Designing a minibinder for a Rhodopirellula baltica protein

The target is a cell wall assembly and cell proliferation coordinating protein from Rhodopirellula baltica, possibly a single domain of it.

Target sequence: MNSADPTILDHIRKVMPSATFDPPATPEMVVAAERLLGVRLPLWLRDIYLACNGFVGPTDVRYLYPLDGEDGAAEFTLFLRSEWTLPWIERATIFSENGLGGSLTVHWGILDGQLIEWCYGDGPEYSVADGDIFALLAREQTLWDETEANAE

Starting binder, 91 residues in two helices: SLKKKIRFSKRLIRQAKRAIPFTELQIKMFENLLERARASNDFDSQEEKEAEIEYSKQQIAELEAALPAFEAELAELQAALAETEAEYAAQ

Co-folded model of the target and the binder:
Amino acid sequence: MNSADPTILDHIRKVMPSATFDPPATPEMVVAAERLLGVRLPLWLRDIYLACNGFVGPTDVRYLYPLDGEDGAAEFTLFLRSEWTLPWIERATIFSENGLGGSLTVHWGILDGQLIEWCYGDGPEYSVADGDIFALLAREQTLWDETEANAE
Amino acid sequence: SLKKKIRFSKRLIRQAKRAIPFTELQIKMFENLLERARASNDFDSQEEKEAEIEYSKQQIAELEAALPAFEAELAELQAALAETEAEYAAQ
Repeated sequence: MNSADPTILDHIRKVMPSATFDPPATPEMVVAAERLLGVRLPLWLRDIYLACNGFVGPTDVRYLYPLDGEDGAAEFTLFLRSEWTLPWIERATIFSENGLGGSLTVHWGILDGQLIEWCYGDGPEYSVADGDIFALLAREQTLWDETEANAE
Repeated sequence: SLKKKIRFSKRLIRQAKRAIPFTELQIKMFENLLERARASNDFDSQEEKEAEIEYSKQQIAELEAALPAFEAELAELQAALAETEAEYAAQ
């Protein structure tokens, strides 16, 4: 398995053409994040991080947090574990957001190998996301495109 | 820690500030679709779009009402951090 697979970024850009990518994470950064979180990331997410340590989509929304650092997925997940009463959060990793606030806020994550969705307006429960990460990114790009097209 | 709380507070403010203009854009979209539903006598679509507009306006109102409290909380956390750092520097 290549540590930098350019076809995975091409696939992301195909479904989310506005995506702009940060430089890759190193394998050491992945191991460190997994150690901090006490979980293993699924191979598809590790492959994305080894190709880019984060990316943004429409209006610079962080559809992939960097793994590391103060604004990273690991630190945000640990903050949620310490400050929120979410029984499932101890086994989850939150890596993404829709960039909105209040009841409109959505986060995406991994729990037990499943891609999950947590919407603040729906309360403390998560749901299993429909489809894979590429389907998610395609839906997000479509939402933005349709909103702009029909708001004219 | 105070630094982590500050980062989360900044995230909440950024998210709220982004959500307002996006939701305004969606209201404009729903208003355009409502006009089309009225022109075609599509009463189910008309009712749906009216509900979407009302919900969206309520979300903007709630975010605009909350933002001053979010900004005040951030300022309090930043002041607390500065005081803590000044105490360490004086030792």

The target's site runs from a helical patch around Phe76 and Phe79, across loops bearing Glu97 and Leu100, to a helical stretch from Leu143 to Ala151. All structures and binding effects described here are computed, not measured. Each candidate adds binder mutations to the parent, the best design so far, and is judged against it.

1. Q: What do K4P, Q26R and L63Y do to the starting binder? A: The combination is predicted to be neutral, so the parent stays. Pro4 still rests on target Phe79 but lacks the salt bridge from Lys4 to target Glu75. Arg26 adds a hydrogen bond to target Thr147, and Tyr63, on the second helix, adds one to the backbone of target Gly101. These changes may offset each other.

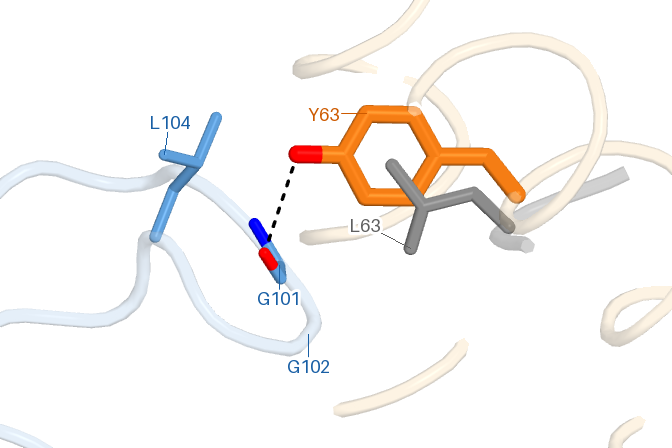
L63Y near target Gly101, Gly102 and Leu104, with the old side chain gray, the new one orange and target residues blue. These views use one predicted model apiece and draw its polar contacts as dashes; only those that persist from model to model count as bonds in the text.

2. Q: How does a candidate with K4P, L12F and F70R fare? A: It is a predicted loss. Position 4 again gives up its salt bridge, although binder Arg7 now pairs with target Glu75. Phe12 only grazes target Gly102, and binder position 70 has no steady target contact before or after. The contacts offer no clear cause.

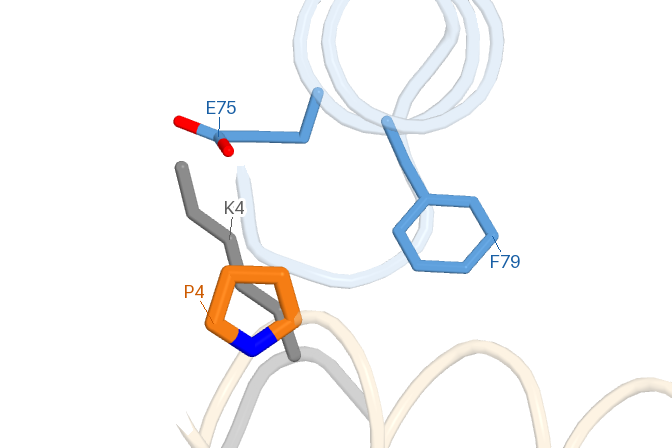
K4P with target Glu75 and Phe79.

3. Q: What about K4D, K28G and M29S? A: The calculation strongly disfavors them and cannot place the binder reliably. Asp4 would put a negative charge where lysine pairs with target Glu75. Lys28 and Met29 both lie against target Ala151, and Met29 also against Asn150. Glycine and serine would cover less of that surface, and glycine tends to destabilize helices.

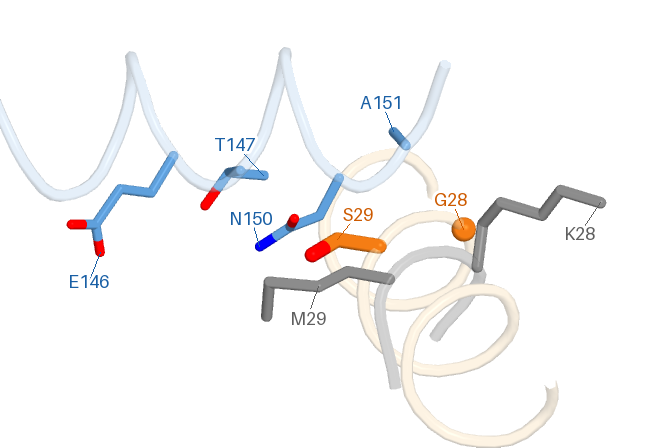
M29S and K28G near target Glu146, Thr147, Asn150 and Ala151.

4. Q: What follows from F22D, M29T and L33H? A: A large predicted loss, with no dependable model of the complex. The parent's Phe22 sits among target Leu100, Leu143, Trp144 and Thr147, a largely nonpolar patch where a charged aspartate is probably costly. Thr29 also shortens a contacting side chain, while Leu33 only brushes target Asn150 to begin with.

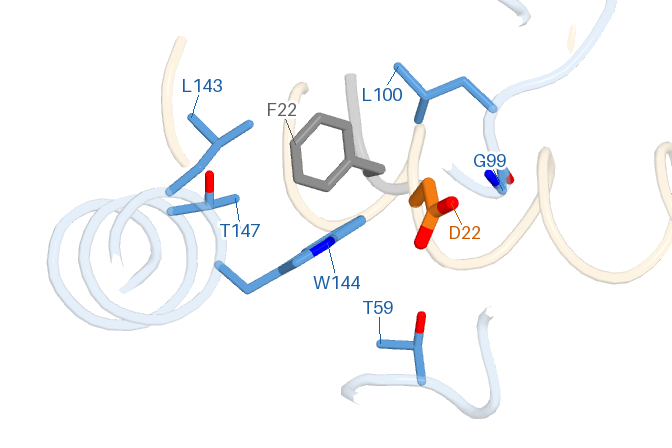
F22D with target Leu100, Leu143, Trp144 and Thr147.

5. Q: What happens when K4P and Q26R come with A80E? A: This set is predicted to be beneficial, and all three mutations enter the parent. Arg26 hydrogen-bonds to target Thr147, Pro4 stays on target Phe79, and binder Arg7 takes over the salt bridge to target Glu75. The only difference from candidate 1 is A80E in place of L63Y. Position 80 makes no steady target contact, so any contribution it makes is presumably indirect.

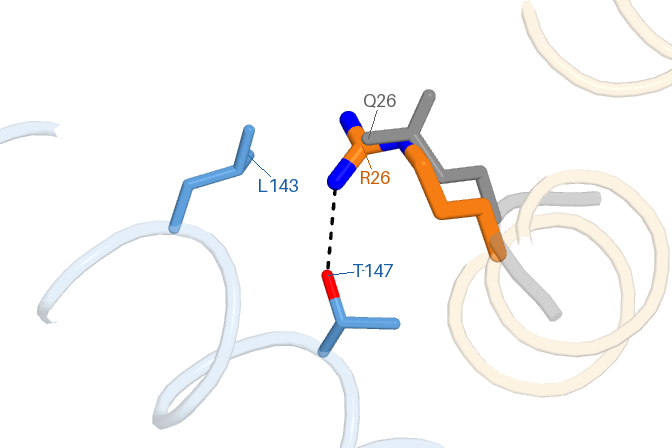
Q26R beside target Leu143 and Thr147.

6. Q: How do L12F, K49N and E73L compare with the new parent? A: They are predicted to be deleterious. Leu12 now packs against target Tyr120, whereas Phe12 merely skims target Gly102. Positions 49 and 73, on the second helix, stay clear of the target. Binder Arg11 and Gln15 gain packing on target Tyr65 and Glu97, respectively, but a poorer fit at position 12 may outweigh it.

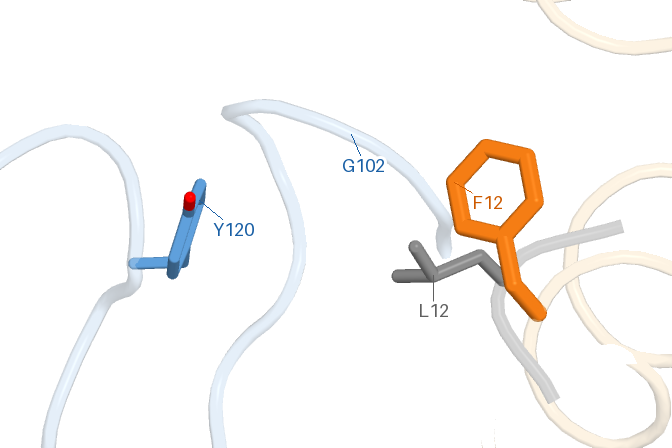
L12F with target Gly102 and Tyr120.

7. Q: And L12F together with P21D and L63Y? A: The calculation disfavors this candidate. Phe12 keeps the contact with target Tyr120 this time, so losing that contact cannot explain every setback with phenylalanine. Tyr63 hydrogen-bonds to the backbone of target Gly101 and reaches target Leu104, which binder Gln59 leaves. Asp21 has no steady partner. The contacts do not account for the result.

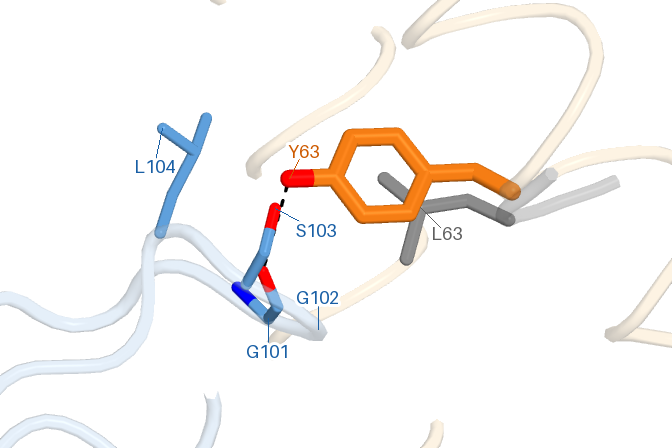
L63Y near target Gly101, Gly102, Ser103 and Leu104.

8. Q: What is the effect of R11N, Q15E and R26K? A: They are predicted to be strongly deleterious, and the binder's placement becomes uncertain. In the parent, Arg11 hydrogen-bonds to target Tyr65 and forms a salt bridge with target Glu97, which also hydrogen-bonds with binder Gln15. Removing a positive charge and adding a negative one here probably invites repulsion. Lys26 may also reproduce arginine's bond to target Thr147 poorly.

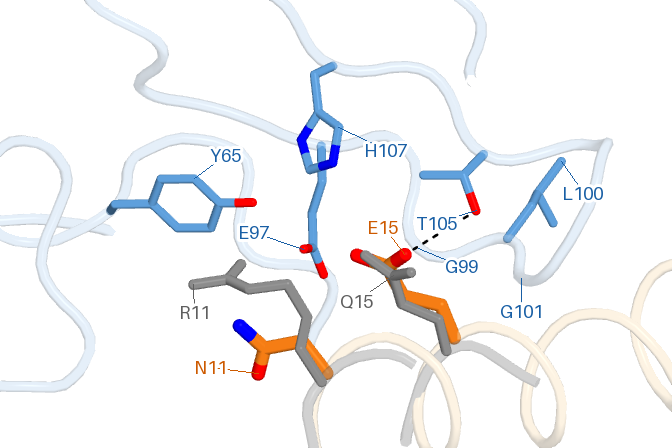
Q15E and R11N near target Tyr65, Glu97, Leu100 and Gly101.

9. Q: Where do F8L, Q15F and A16G lead? A: To a large predicted loss, without a trustworthy binding arrangement. Phe8 nestles against target Phe76, Phe79 and Trp84, an aromatic cluster that leucine may fill less well. Phe15 cannot offer glutamine's side-chain hydrogen bond to target Glu97, and Gly16, replacing an alanine that grazes target Gly101, could loosen the helix.

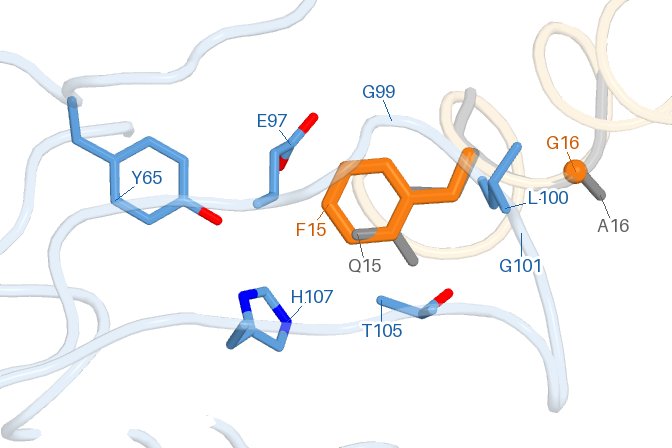
Q15F and A16G near target Glu97, Gly99, Leu100 and Gly101.

10. Q: How are M29Q, Q59F and L63Y received? A: They are strongly disfavored by the calculation, which settles on no convincing complex. Glutamine is more polar than Met29, which packs on target Thr147, Asn150 and Ala151. Binder Gln59 and Leu63 contact target Leu104 and Gly101, respectively, and two aromatic replacements might crowd that loop.

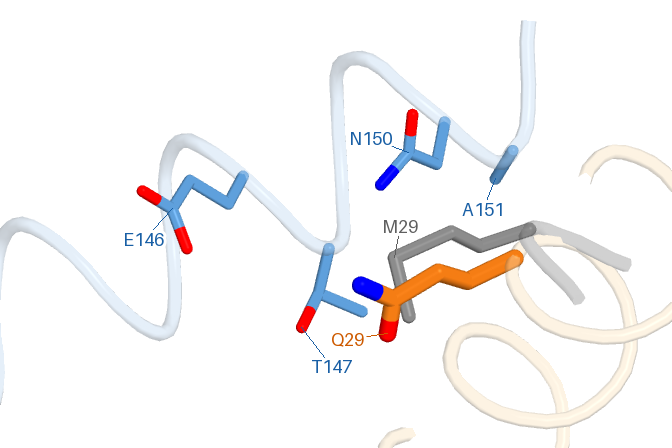
M29Q with target Glu146, Thr147, Asn150 and Ala151.

11. Q: What comes of P4W, R18T and L25Y? A: The predicted loss is large, and the binder's position is unresolved. Arg18 reaches the backbone of target Thr59, packs on target Val61 and pairs with target Glu97; threonine has neither its length nor its charge. Trp4 adds bulk beside target Phe79, as does Tyr25 where leucine fits against target Trp144, Thr147 and Ala151. Any of these could be responsible.

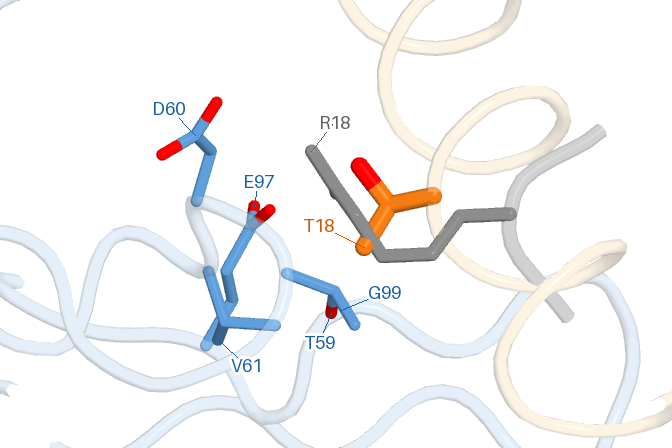
R18T near target Thr59, Val61, Glu97 and Gly99.

12. Q: What if L12F, F22V and R26K are combined? A: The trio is predicted to be highly deleterious, leaving no reliable model of the interface. Valine is nonpolar but probably too small to span target Leu100, Leu143 and Trp144 as Phe22 does. Both companion mutations appear in earlier losing candidates, however, so the blame cannot be assigned.

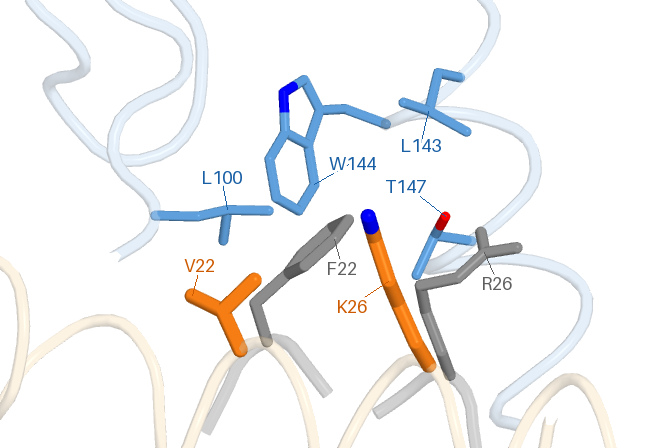
F22V and R26K with target Leu100, Leu143, Trp144 and Thr147.

13. Q: How do K49N, E62K and L63Y perform? A: They give a predicted gain and are carried forward. Tyr63 packs on target Leu104, whereas leucine lay on Gly101; positions 49 and 62 have no steady target contact. Binder Arg14 replaces Arg11 in the salt bridge to target Glu97, while Arg11 packs on target Tyr65 and bonds to the backbone of target Asp71. Binder Arg7 and Gln15 lose their links to target Glu75 and Glu97, respectively. Given its earlier showings, L63Y cannot take the credit alone.

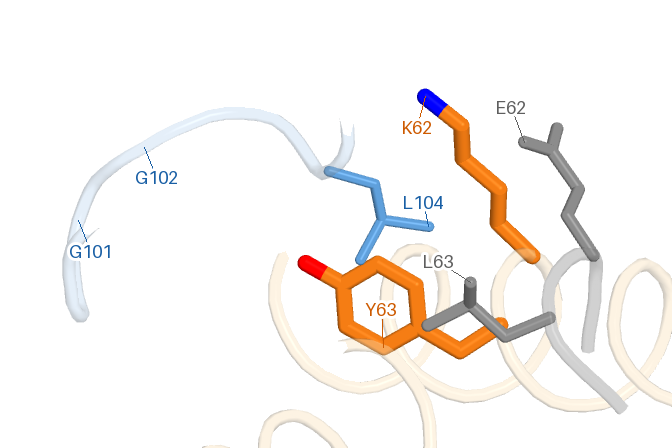
L63Y and E62K near target Gly101, Gly102 and Leu104.

14. Q: What do P21D, E31K and K57I bring? A: The calculation favors them, and this candidate becomes the parent. None of these positions steadily contacts the target, before or after. Binder Leu33 gains packing on target Asn150, while binder Arg18 loses contacts with target Thr59 and Asn98, which hardly explains the result. Removing a mid-helix proline might steady the first helix, but P21D is also part of the disfavored candidate 7.

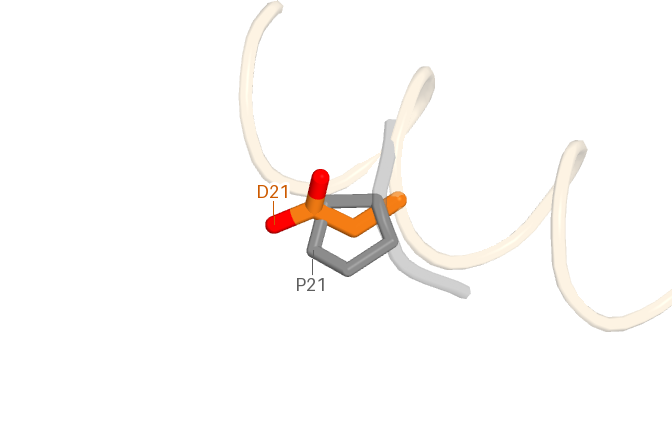
P21D, with no target residue close enough to be drawn.

15. Q: What results from L12E, F22Y and R36K? A: A large predicted loss, so the parent stands. Glu12 scarcely reaches target Tyr120, on which leucine packs. Tyr22 gains a hydrogen bond to target Thr147 but loses target Leu143, and binder Arg26 stops packing on Thr147. Lys36 lacks arginine's hydrogen bond to target Asn150. The new bonds, including one from binder Gln15 to target Glu97, apparently do not compensate.

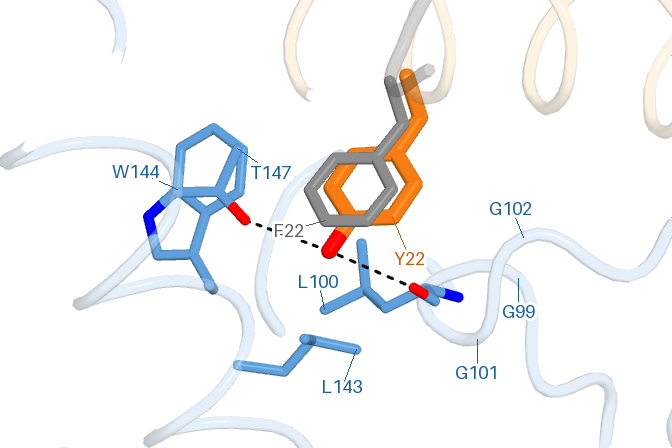
F22Y with target Leu100, Leu143, Trp144 and Thr147.

The best design is candidate 14, carrying K4P, P21D, Q26R, E31K, K49N, K57I, E62K, L63Y and A80E. Its modelled interface is confident, and it shows a large predicted gain over the start.

Final sequence: SLKPKIRFSKRLIRQAKRAIDFTELRIKMFKNLLERARASNDFDSQEENEAEIEYSIQQIAKYEAALPAFEAELAELQAELAETEAEYAAQ

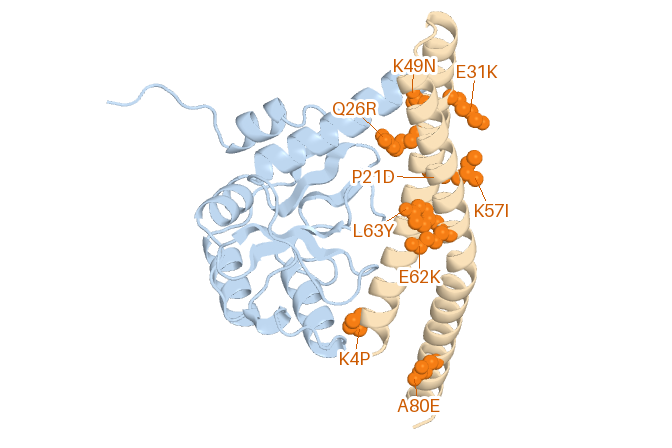
The final complex, with the target pale blue, the binder pale orange and side chains that differ from the start as orange spheres.

What does this target want? The predictions favor a long helix with nonpolar anchors: Phe8 against target Phe76, Phe79 and Trp84; Leu12 against target Tyr120; Phe22 against target Leu100, Leu143 and Trp144; and Leu25 and Met29 along target Thr147 and Ala151. They also favor long, positive side chains, with binder Arg7, Arg11, Arg14 and Arg18 facing the acidic region around target Glu70, Asp71 and Glu97. Binder Arg26, Asn32 and Arg36 supply hydrogen bonds between target Thr147 and Glu152, and the second helix contributes Tyr63 against target Leu104.

The calculations argue against shrinking the anchors or making them polar, replacing Leu12 with phenylalanine or glutamate, substituting the contacting arginines, and placing acidic side chains beside the target's glutamates. Because mutations always come in groups here, these preferences remain inferences, and an added hydrogen bond is no guarantee of a predicted gain.